Student: The target is an EthD domain-containing protein from Nocardiaceae: MTAKRLMLLATYNISKDRTEEEYDEFCREVDTPFYNSIPGVVRYSNWKVVEENLGSVGFKYIDFIVVEGDEPFKMFEDNQKIKDFIVKWEEQWAEFGTDEQYLGKNYQIVKLEEVAAPD

The starting minibinder is: SLNFKTPEEMARFLEEIKGKATLEELKAMFKEAEEEYEAYRAAGDTSEEGERKGELARKLYAQLMRKAREAAQ

Computed backbone of the complex, before any changes:
């Protein structure tokens, strides 16, 4: 019996007060080491949109976090280090939300179940 | 309008309202701080006052987001 493997995918933009270069450095030096050090995280990676071929997605960044365990997404509710890190990220990097949504216009969180993967 | 003489005064205010301000109160404070900060940006004003307003807006936004997530649960 294999551990349950799930993924959280986030799409977003960063604050207009920040540069891509600043965020790239944050991702390399702080963000990916932080998440990849957490028990239950299989792989965390940050991705930047470099080209849109059909239509416009409206976001520049996508984060992927693969987690495993009995209730793998529960770490986002229960792990205080993760919760504190998210608050600091919102303070330093987040594009401001508008209107009733409180999130940036193109901010989405998707929870995914793995259907198939290579060994 | 929220104006603070020192960063310490702002930090005390933010801590004081943490967990106590309602979603609507946070939304209103954030919107005002954002609009004021945007005025500094549009003017090219890099003063400490402008930077403090930007920091206020960002910290209010983070509290707003936290409150919104809690309400959605």
């Amino acid at each position: 019996m294999t551990a349950k493997r799930l993924m959280l995918l986030a799409t977003y933009n960063i604050s207009k007060d920040r540069t891509e270069e600043e965020y790239d450095e944050f991702c390399r030096e702080v963000d990916t080491p932080f998440y990849n050090s957490i028990p239950g995280v299989v792989r965390y990676s940050n991705w930047k949109v470099v080209e849109e071929n059909l239509g416009s997605v409206g976001f520049k960044y996508i984060d992927f976090i693969v987690v495993e365990g009995d209730e793998p997404f529960k770490m986002f509710e229960d792990n205080q280090k993760i919760k504190d890190f998210i608050v600091k990220w919102e303070e330093q990097w987040a594009e401001f939300g508008t209107d009733e949504q409180y999130l940036g216009k193109n901010y989405q969180i998707v929870k995914l179940e793995e259907v198939a993967a290579p060994d | 309008s929220l104006n603070f003489k020192t960063p310490e005064e702002m930090a005390r205010f933010l801590e004081e309202i943490k967990g106590k301000a309602t979603l609507e109160e946070l939304k209103a404070m954030f919107k005002e701080a954002e609009e004021e900060y945007e005025a500094y940006r549009a003017a090219g004003d890099t003063s400490e006052e402008g930077e403090r307003k930007g920091e206020l807006a960002r910290k209010l936004y983070a509290q707003l987001m936290r409150k919104a997530r809690e309400a959605a649960q």

Tutor: Every structure and outcome here comes from computation, not from an assay.

Student: Is the binder with p.Leu64Ile and p.Met65Arg a gain or a loss for binding?

Tutor: A predicted loss. In the starting design, our reference, both positions lie on helix 3 against the target's loop residue Tyr102, and Met65 also meets target Glu90 and Leu103. The variant has no reliable pose, so its contacts cannot implicate either substitution.

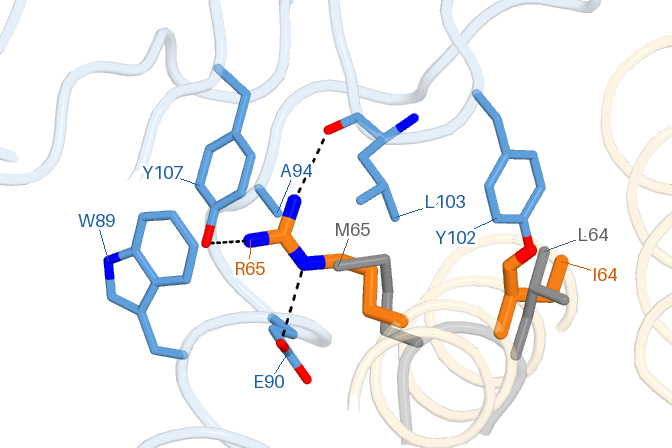
Substitutions p.Met65Arg and p.Leu64Ile near target Glu90, Tyr102 and Leu103, with old side chains gray, new ones orange and target residues blue. The close-ups each come from a single predicted structure, whose polar contacts are dashed; the text counts only contacts that most of the models share.

Student: Is binding worse or better with p.Arg58Lys and p.Ala62Glu?

Tutor: Much worse, as modelled. On helix 3, Arg58 forms a salt bridge with target Asp17 and lies against Glu91 and Phe96, while Ala62 sits against target Glu90 and Glu91. The new pose is uncertain, but a glutamate beside those two acids may be repelled.

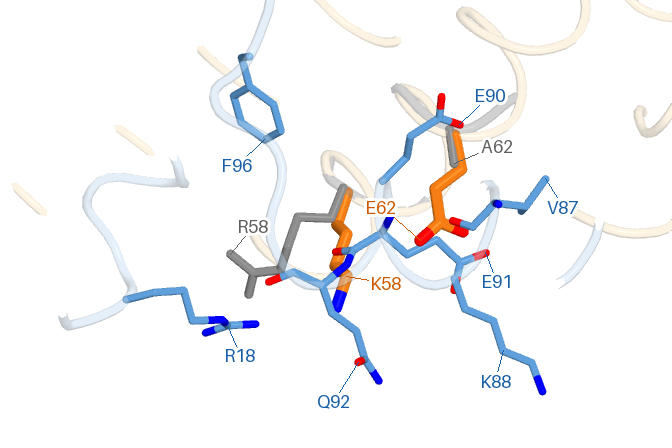
Substitutions p.Arg58Lys and p.Ala62Glu, laid onto the reference pose, near target Glu90, Glu91 and Phe96.

Student: With p.Glu38Gln and p.Arg41Glu, is binding tightened or loosened?

Tutor: Loosened, by prediction. These helix 2 positions pair with opposite charges on the target, Glu38 with Lys16 and Arg41 with Asp17. No dependable pose emerges, though neutralizing one and reversing the other would presumably undo both salt bridges.

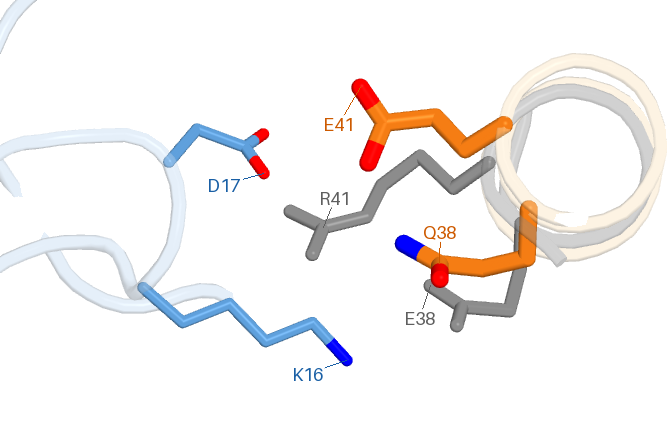
Substitutions p.Arg41Glu and p.Glu38Gln near target Lys16 and Asp17.

Student: Do p.Tyr37Trp, p.Leu64Val and p.Met65Thr make a gain or a loss?

Tutor: A computed loss. On helix 2, Trp37 reaches target Phe96 but lacks the tyrosine's hydrogen bond to Asp17, and binder Arg41 loses its bridge to that aspartate. Val64 only grazes target Tyr102, while Thr65 hydrogen-bonds to Glu90. The weakened contacts may outweigh the new ones.

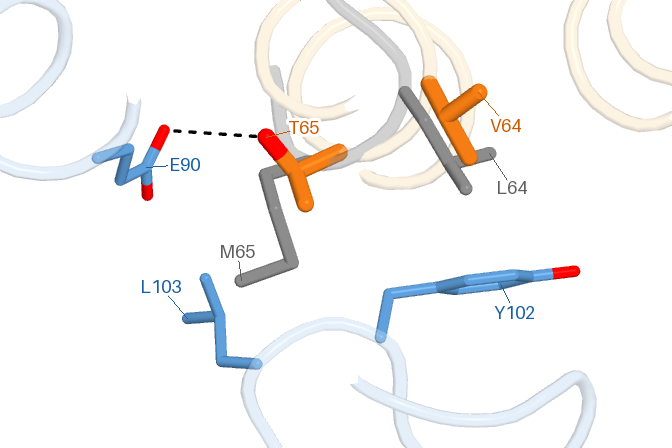
Substitutions p.Met65Thr and p.Leu64Val near target Glu90, Tyr102 and Leu103.

Student: Is binding worse or better with p.Gly54Lys?

Tutor: Better, as predicted, so this becomes the reference. Gly54 on helix 3 has no steady contact, and lysine only brushes target Asp17. Binder Arg58 trades its Asp17 bridge for hydrogen bonds to the target backbone at Glu90 and Glu91, and binder Lys31 pairs with target Asp99. The benefit may be indirect, perhaps including a steadier helix without glycine.

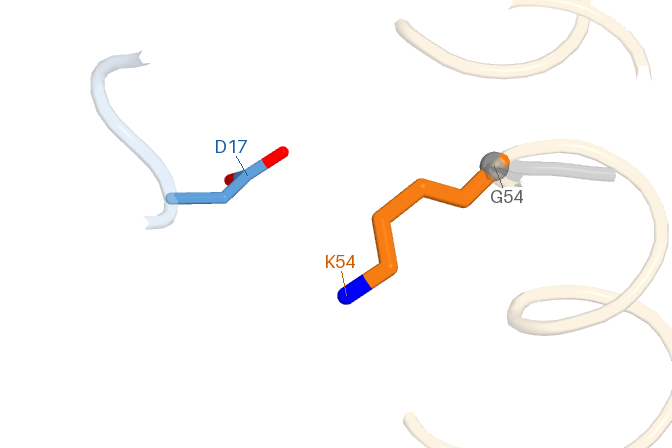
Substitution p.Gly54Lys near target Asp17.

Student: Does p.Ala57Trp tighten or loosen binding?

Tutor: It loosens it greatly, in the model. Both side chains touch target Phe96 from helix 3, but with tryptophan, binder Glu34 loses Phe96 and Lys31 loses target Asp99. The large ring probably crowds a spot suited to alanine.

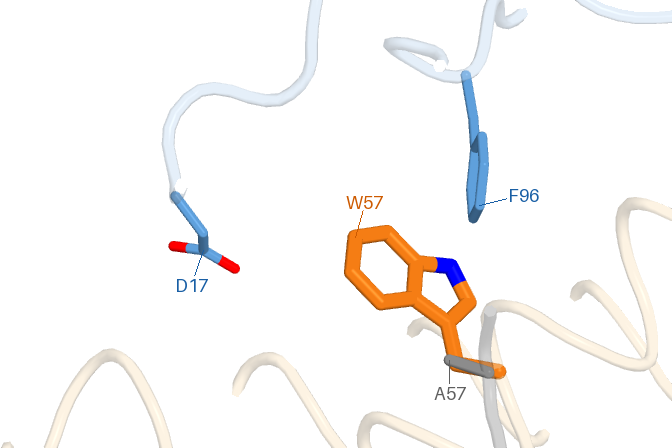
Substitution p.Ala57Trp near target Asp17 and Phe96.

Student: Are p.Phe30Tyr and p.Arg58Tyr a gain or a loss?

Tutor: A large predicted loss. Phe30, on helix 2, rests against target Phe96, and Arg58 hydrogen-bonds to the target backbone at Glu90, Glu91 and Ala94. The variant cannot be placed with confidence, but tyrosine is unlikely to reproduce arginine's several bonds.

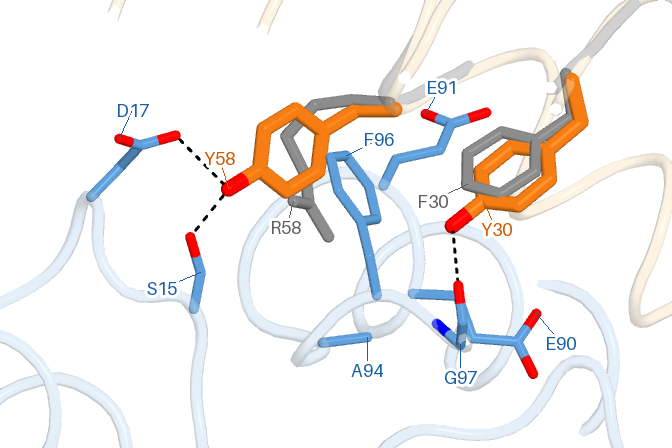
Substitutions p.Arg58Tyr and p.Phe30Tyr near target Glu90, Glu91, Ala94 and Phe96.

Student: Is binding worse or better when p.Phe30Met accompanies p.Arg58Tyr?

Tutor: Far worse in the prediction, again without a trustworthy pose. The shared Tyr58 is a suspect, but both designs also alter the ring that meets target Phe96, so neither position is isolated.

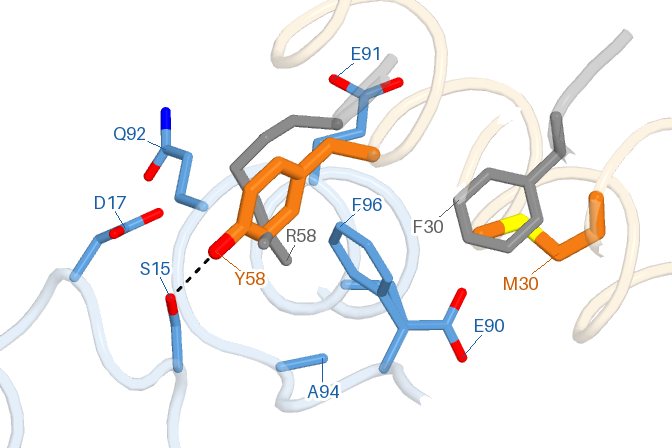
Substitutions p.Arg58Tyr and p.Phe30Met near target Glu90, Glu91, Ala94 and Phe96.

Student: With p.Tyr37Arg, p.Arg58Asp and p.Ala68Ser, is binding tightened or loosened?

Tutor: Greatly loosened, as computed, and the pose is unresolved. Aspartate at 58 cannot donate arginine's hydrogen bonds and would face an acidic surface. Tyr37's bond to target Asp17 and the helix 3 contact of Ala68 with target Tyr102 are also at stake.

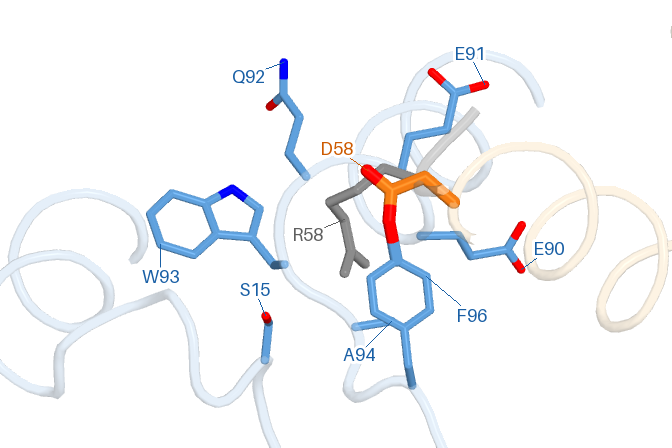
Substitution p.Arg58Asp near target Glu90, Glu91, Ala94 and Phe96.

Student: Do p.Tyr37Lys, p.Glu38Gln and p.Met65Phe amount to a gain or a loss?

Tutor: A heavy modelled loss, with the binder shifting. Lys37 leaves target Asp17 for Ser15 and Glu95, and Gln38 gives up the bridge to target Lys16. Phe65 exchanges target Glu90 and Tyr102 for Phe96 and Gly104. The new contacts apparently fail to replace the old fit.

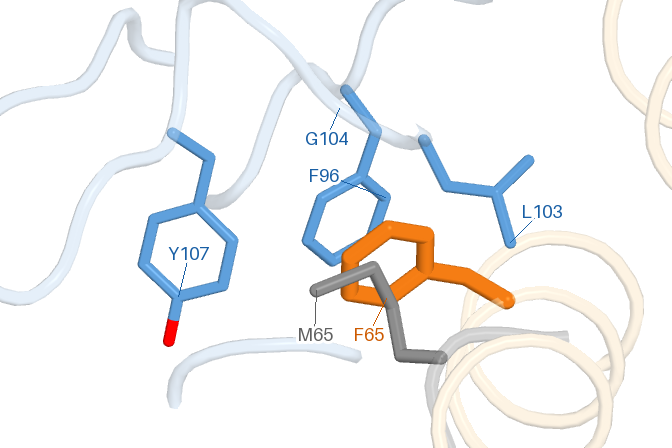
Substitution p.Met65Phe, with the old binder laid onto the new pose, near target Phe96, Leu103, Gly104 and Tyr107.

Student: Is binding worse or better with p.Phe30Leu and p.Lys31His?

Tutor: Predicted to be much worse. Both helix 2 residues now touch target Thr98, so position 30 loses Phe96 and position 31 its bridge to Asp99. Binder Tyr37 also loses its bond to target Asp17. Giving up aromatic packing and a charge pair plausibly costs more than Thr98 offers.

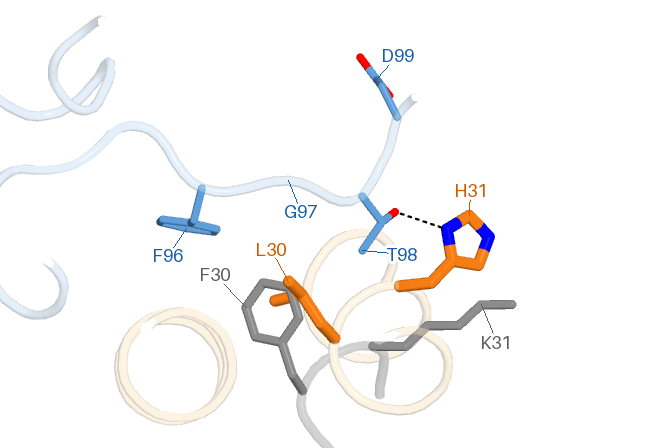
Substitutions p.Phe30Leu and p.Lys31His near target Phe96, Thr98 and Asp99.

Student: Do p.Phe30Ala and p.Ala62Lys tighten or loosen binding?

Tutor: They loosen it sharply, by prediction, leaving no credible pose. Ala30 would leave a gap beside target Phe96. Lys62 suits target Glu90 and Glu91 in charge but may be too long where alanine fits.

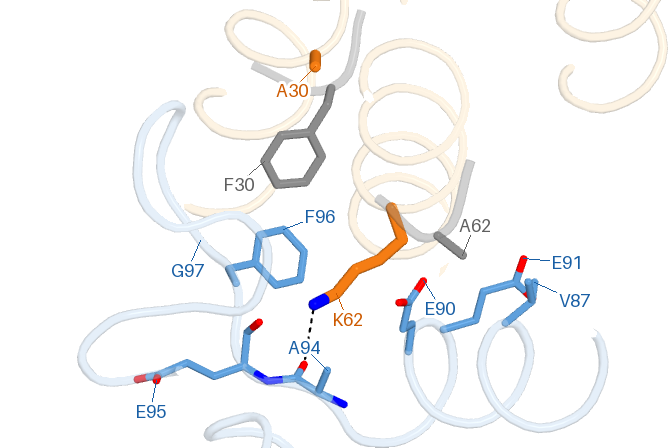
Substitutions p.Ala62Lys and p.Phe30Ala near target Glu90, Glu91 and Phe96.

Student: Is p.Met65Phe alone a gain or a loss?

Tutor: A large computed loss, attributable to this one substitution. Met65 fits among target Glu90, Tyr102, Leu103 and Tyr107. With phenylalanine the pose is uncertain; a rigid, broad ring may not follow the path of a flexible chain.

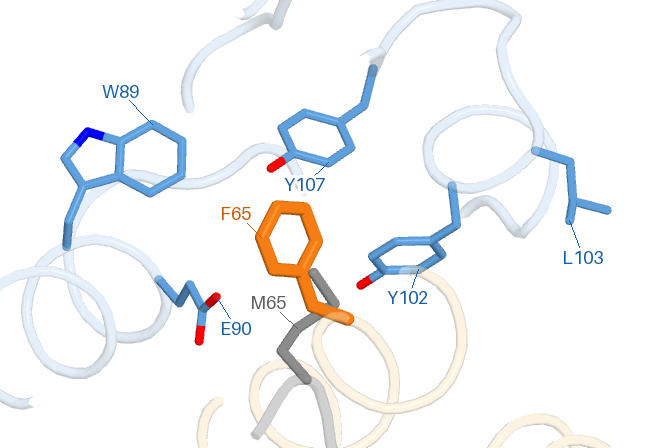
Substitution p.Met65Phe near target Glu90, Tyr102, Leu103 and Tyr107.

Student: Is binding worse or better with p.Arg41His, p.Ala68Phe and p.Arg69Val?

Tutor: Far worse, as modelled. His41 hydrogen-bonds to target Asp17, but Phe68 moves from Tyr102 to Asp99, and Val69 on helix 3 touches Tyr102 instead of bridging to Glu90. The binder shifts, and its Phe30 leaves target Phe96. Added bulk or the lost charge could be responsible.

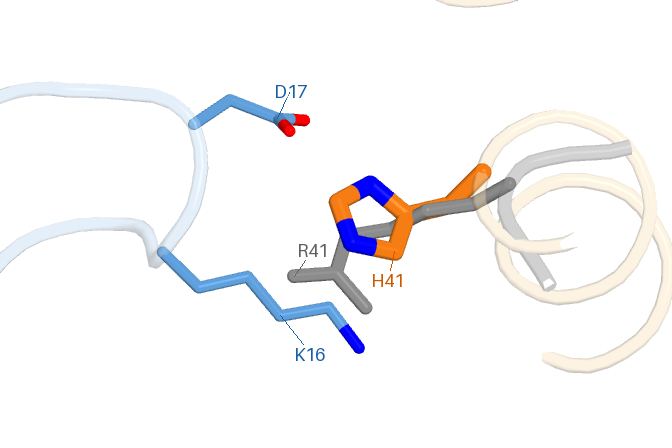
Substitution p.Arg41His near target Lys16 and Asp17.

Student: With p.Lys27Arg and p.Glu34Arg, is binding tightened or loosened?

Tutor: Tightened, in the prediction, and both enter the reference. On helix 2, position 27 moves from target Tyr102 to Gln101. Arg34 keeps contact with target Phe96 and adds a hydrogen bond to the Gly97 backbone. A cation probably suits this acidic loop better than glutamate, though the two substitutions are not separated.

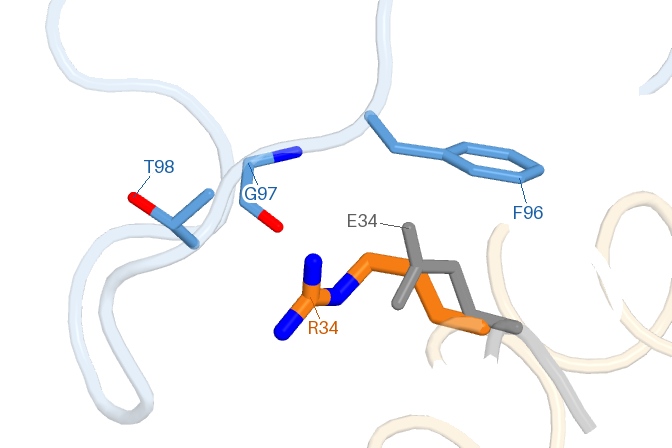
Substitution p.Glu34Arg near target Phe96, Gly97 and Thr98.

Student: Are p.Arg27Lys, p.Glu35Asp and p.Leu64Met a gain or a loss?

Tutor: A predicted gain, and all three carry forward. Lys27 returns to target Tyr102, while position 35 on helix 2 has no steady contact either way. Leu64 has by now drifted out of contact, whereas Met64 reaches target Tyr102 and Leu103. Fuller packing on this loop may explain it.

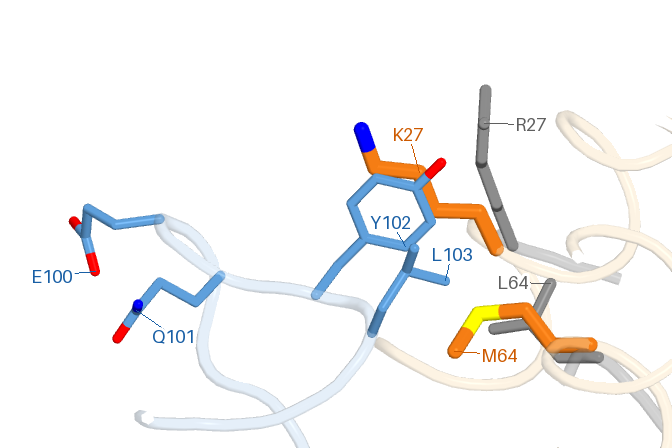
Substitutions p.Arg27Lys and p.Leu64Met near target Gln101, Tyr102 and Leu103.

Student: Is binding worse or better with p.Met64Val and p.Met65Arg?

Tutor: Better, as computed, making this the reference. Val64 keeps target Tyr102 but releases Leu103. Arg65 retains methionine's packing and adds a salt bridge to target Glu90 and a hydrogen bond to Tyr107. Arg65 fared worse alongside Ile64 in the starting binder, and Val64 alongside Trp37 and Thr65, so their value seems to depend on context.

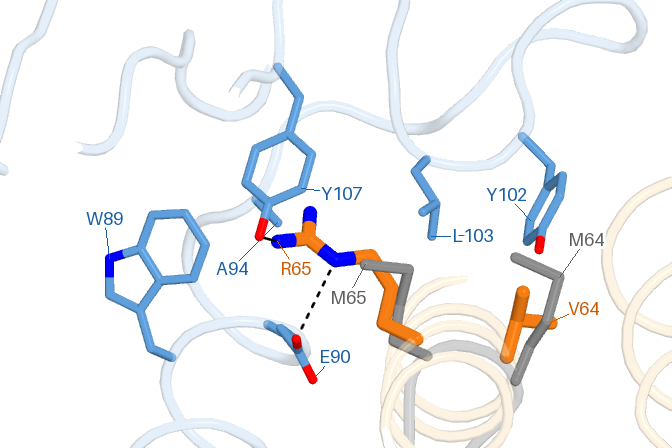
Substitutions p.Met65Arg and p.Met64Val near target Glu90, Tyr102, Leu103 and Tyr107.

Student: Does p.Glu38Arg tighten or loosen binding?

Tutor: It loosens it, in the model, so the reference stands. Either side chain here only skims target Phe96, so direct contacts explain little. Binder Arg41 loses contact with target Lys16, perhaps because another positive charge crowds that neighborhood.

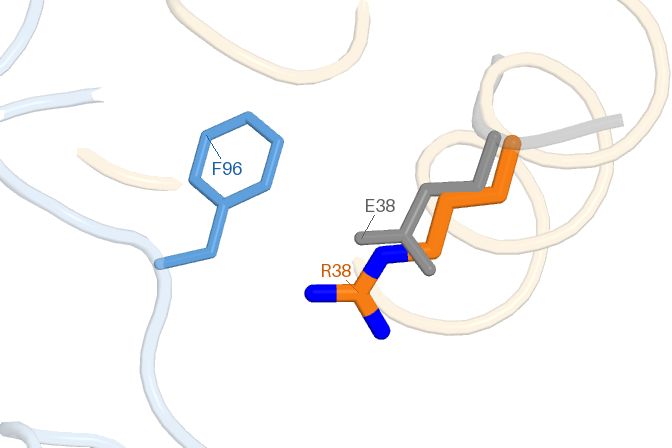
Substitution p.Glu38Arg near target Phe96.

Student: Which design is best overall?

Tutor: The current reference, predicted to bind far better than the start, with a confidently modelled interface. It carries p.Glu34Arg, p.Glu35Asp, p.Gly54Lys, p.Leu64Val and p.Met65Arg: SLNFKTPEEMARFLEEIKGKATLEELKAMFKEARDEYEAYRAAGDTSEEGERKKELARKLYAQVRRKAREAAQ

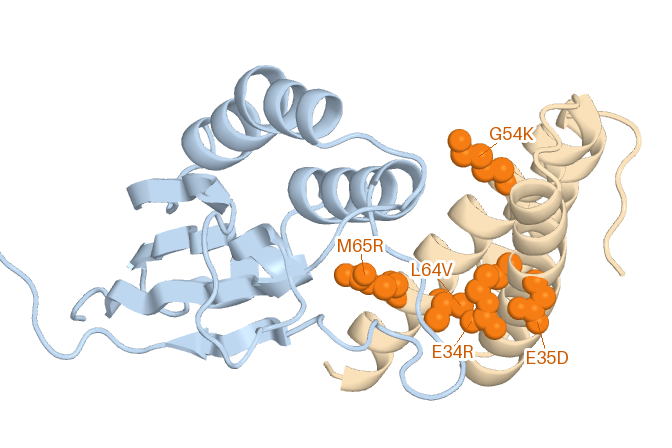
The whole final complex, with the target pale blue, the binder pale orange and side chains that differ from the start as orange spheres.

Student: What does this target want from a binder?

Tutor: The predictions favor close packing of helices 2 and 3 around the target's Phe96 and Tyr102. Against Phe96, that means aromatic Phe30 and small Ala57. Against Tyr102, it means Lys27, an aliphatic residue at 64 and small Ala68. Binder Tyr61, never varied, packs on Phe96 and hydrogen-bonds along that loop's backbone.

Around this core they favor long, positive hydrogen-bond donors: Arg34 toward target Gly97 and Asp99, Arg58 toward the backbone at Glu90, Glu91 and Ala94, and Arg65 and Arg69 toward Glu90. Binder Tyr37, Arg41 and Lys54 meet target Asp17.

They disfavor tryptophan at 57, phenylalanine at 65 and arginine at 38, each tested alone. Designs replacing Phe30, Tyr37, Arg41, Arg58 or Ala62 also fare worse, though always with other substitutions present. Positive charge appears to pay where it has room and an acid or backbone oxygen to reach.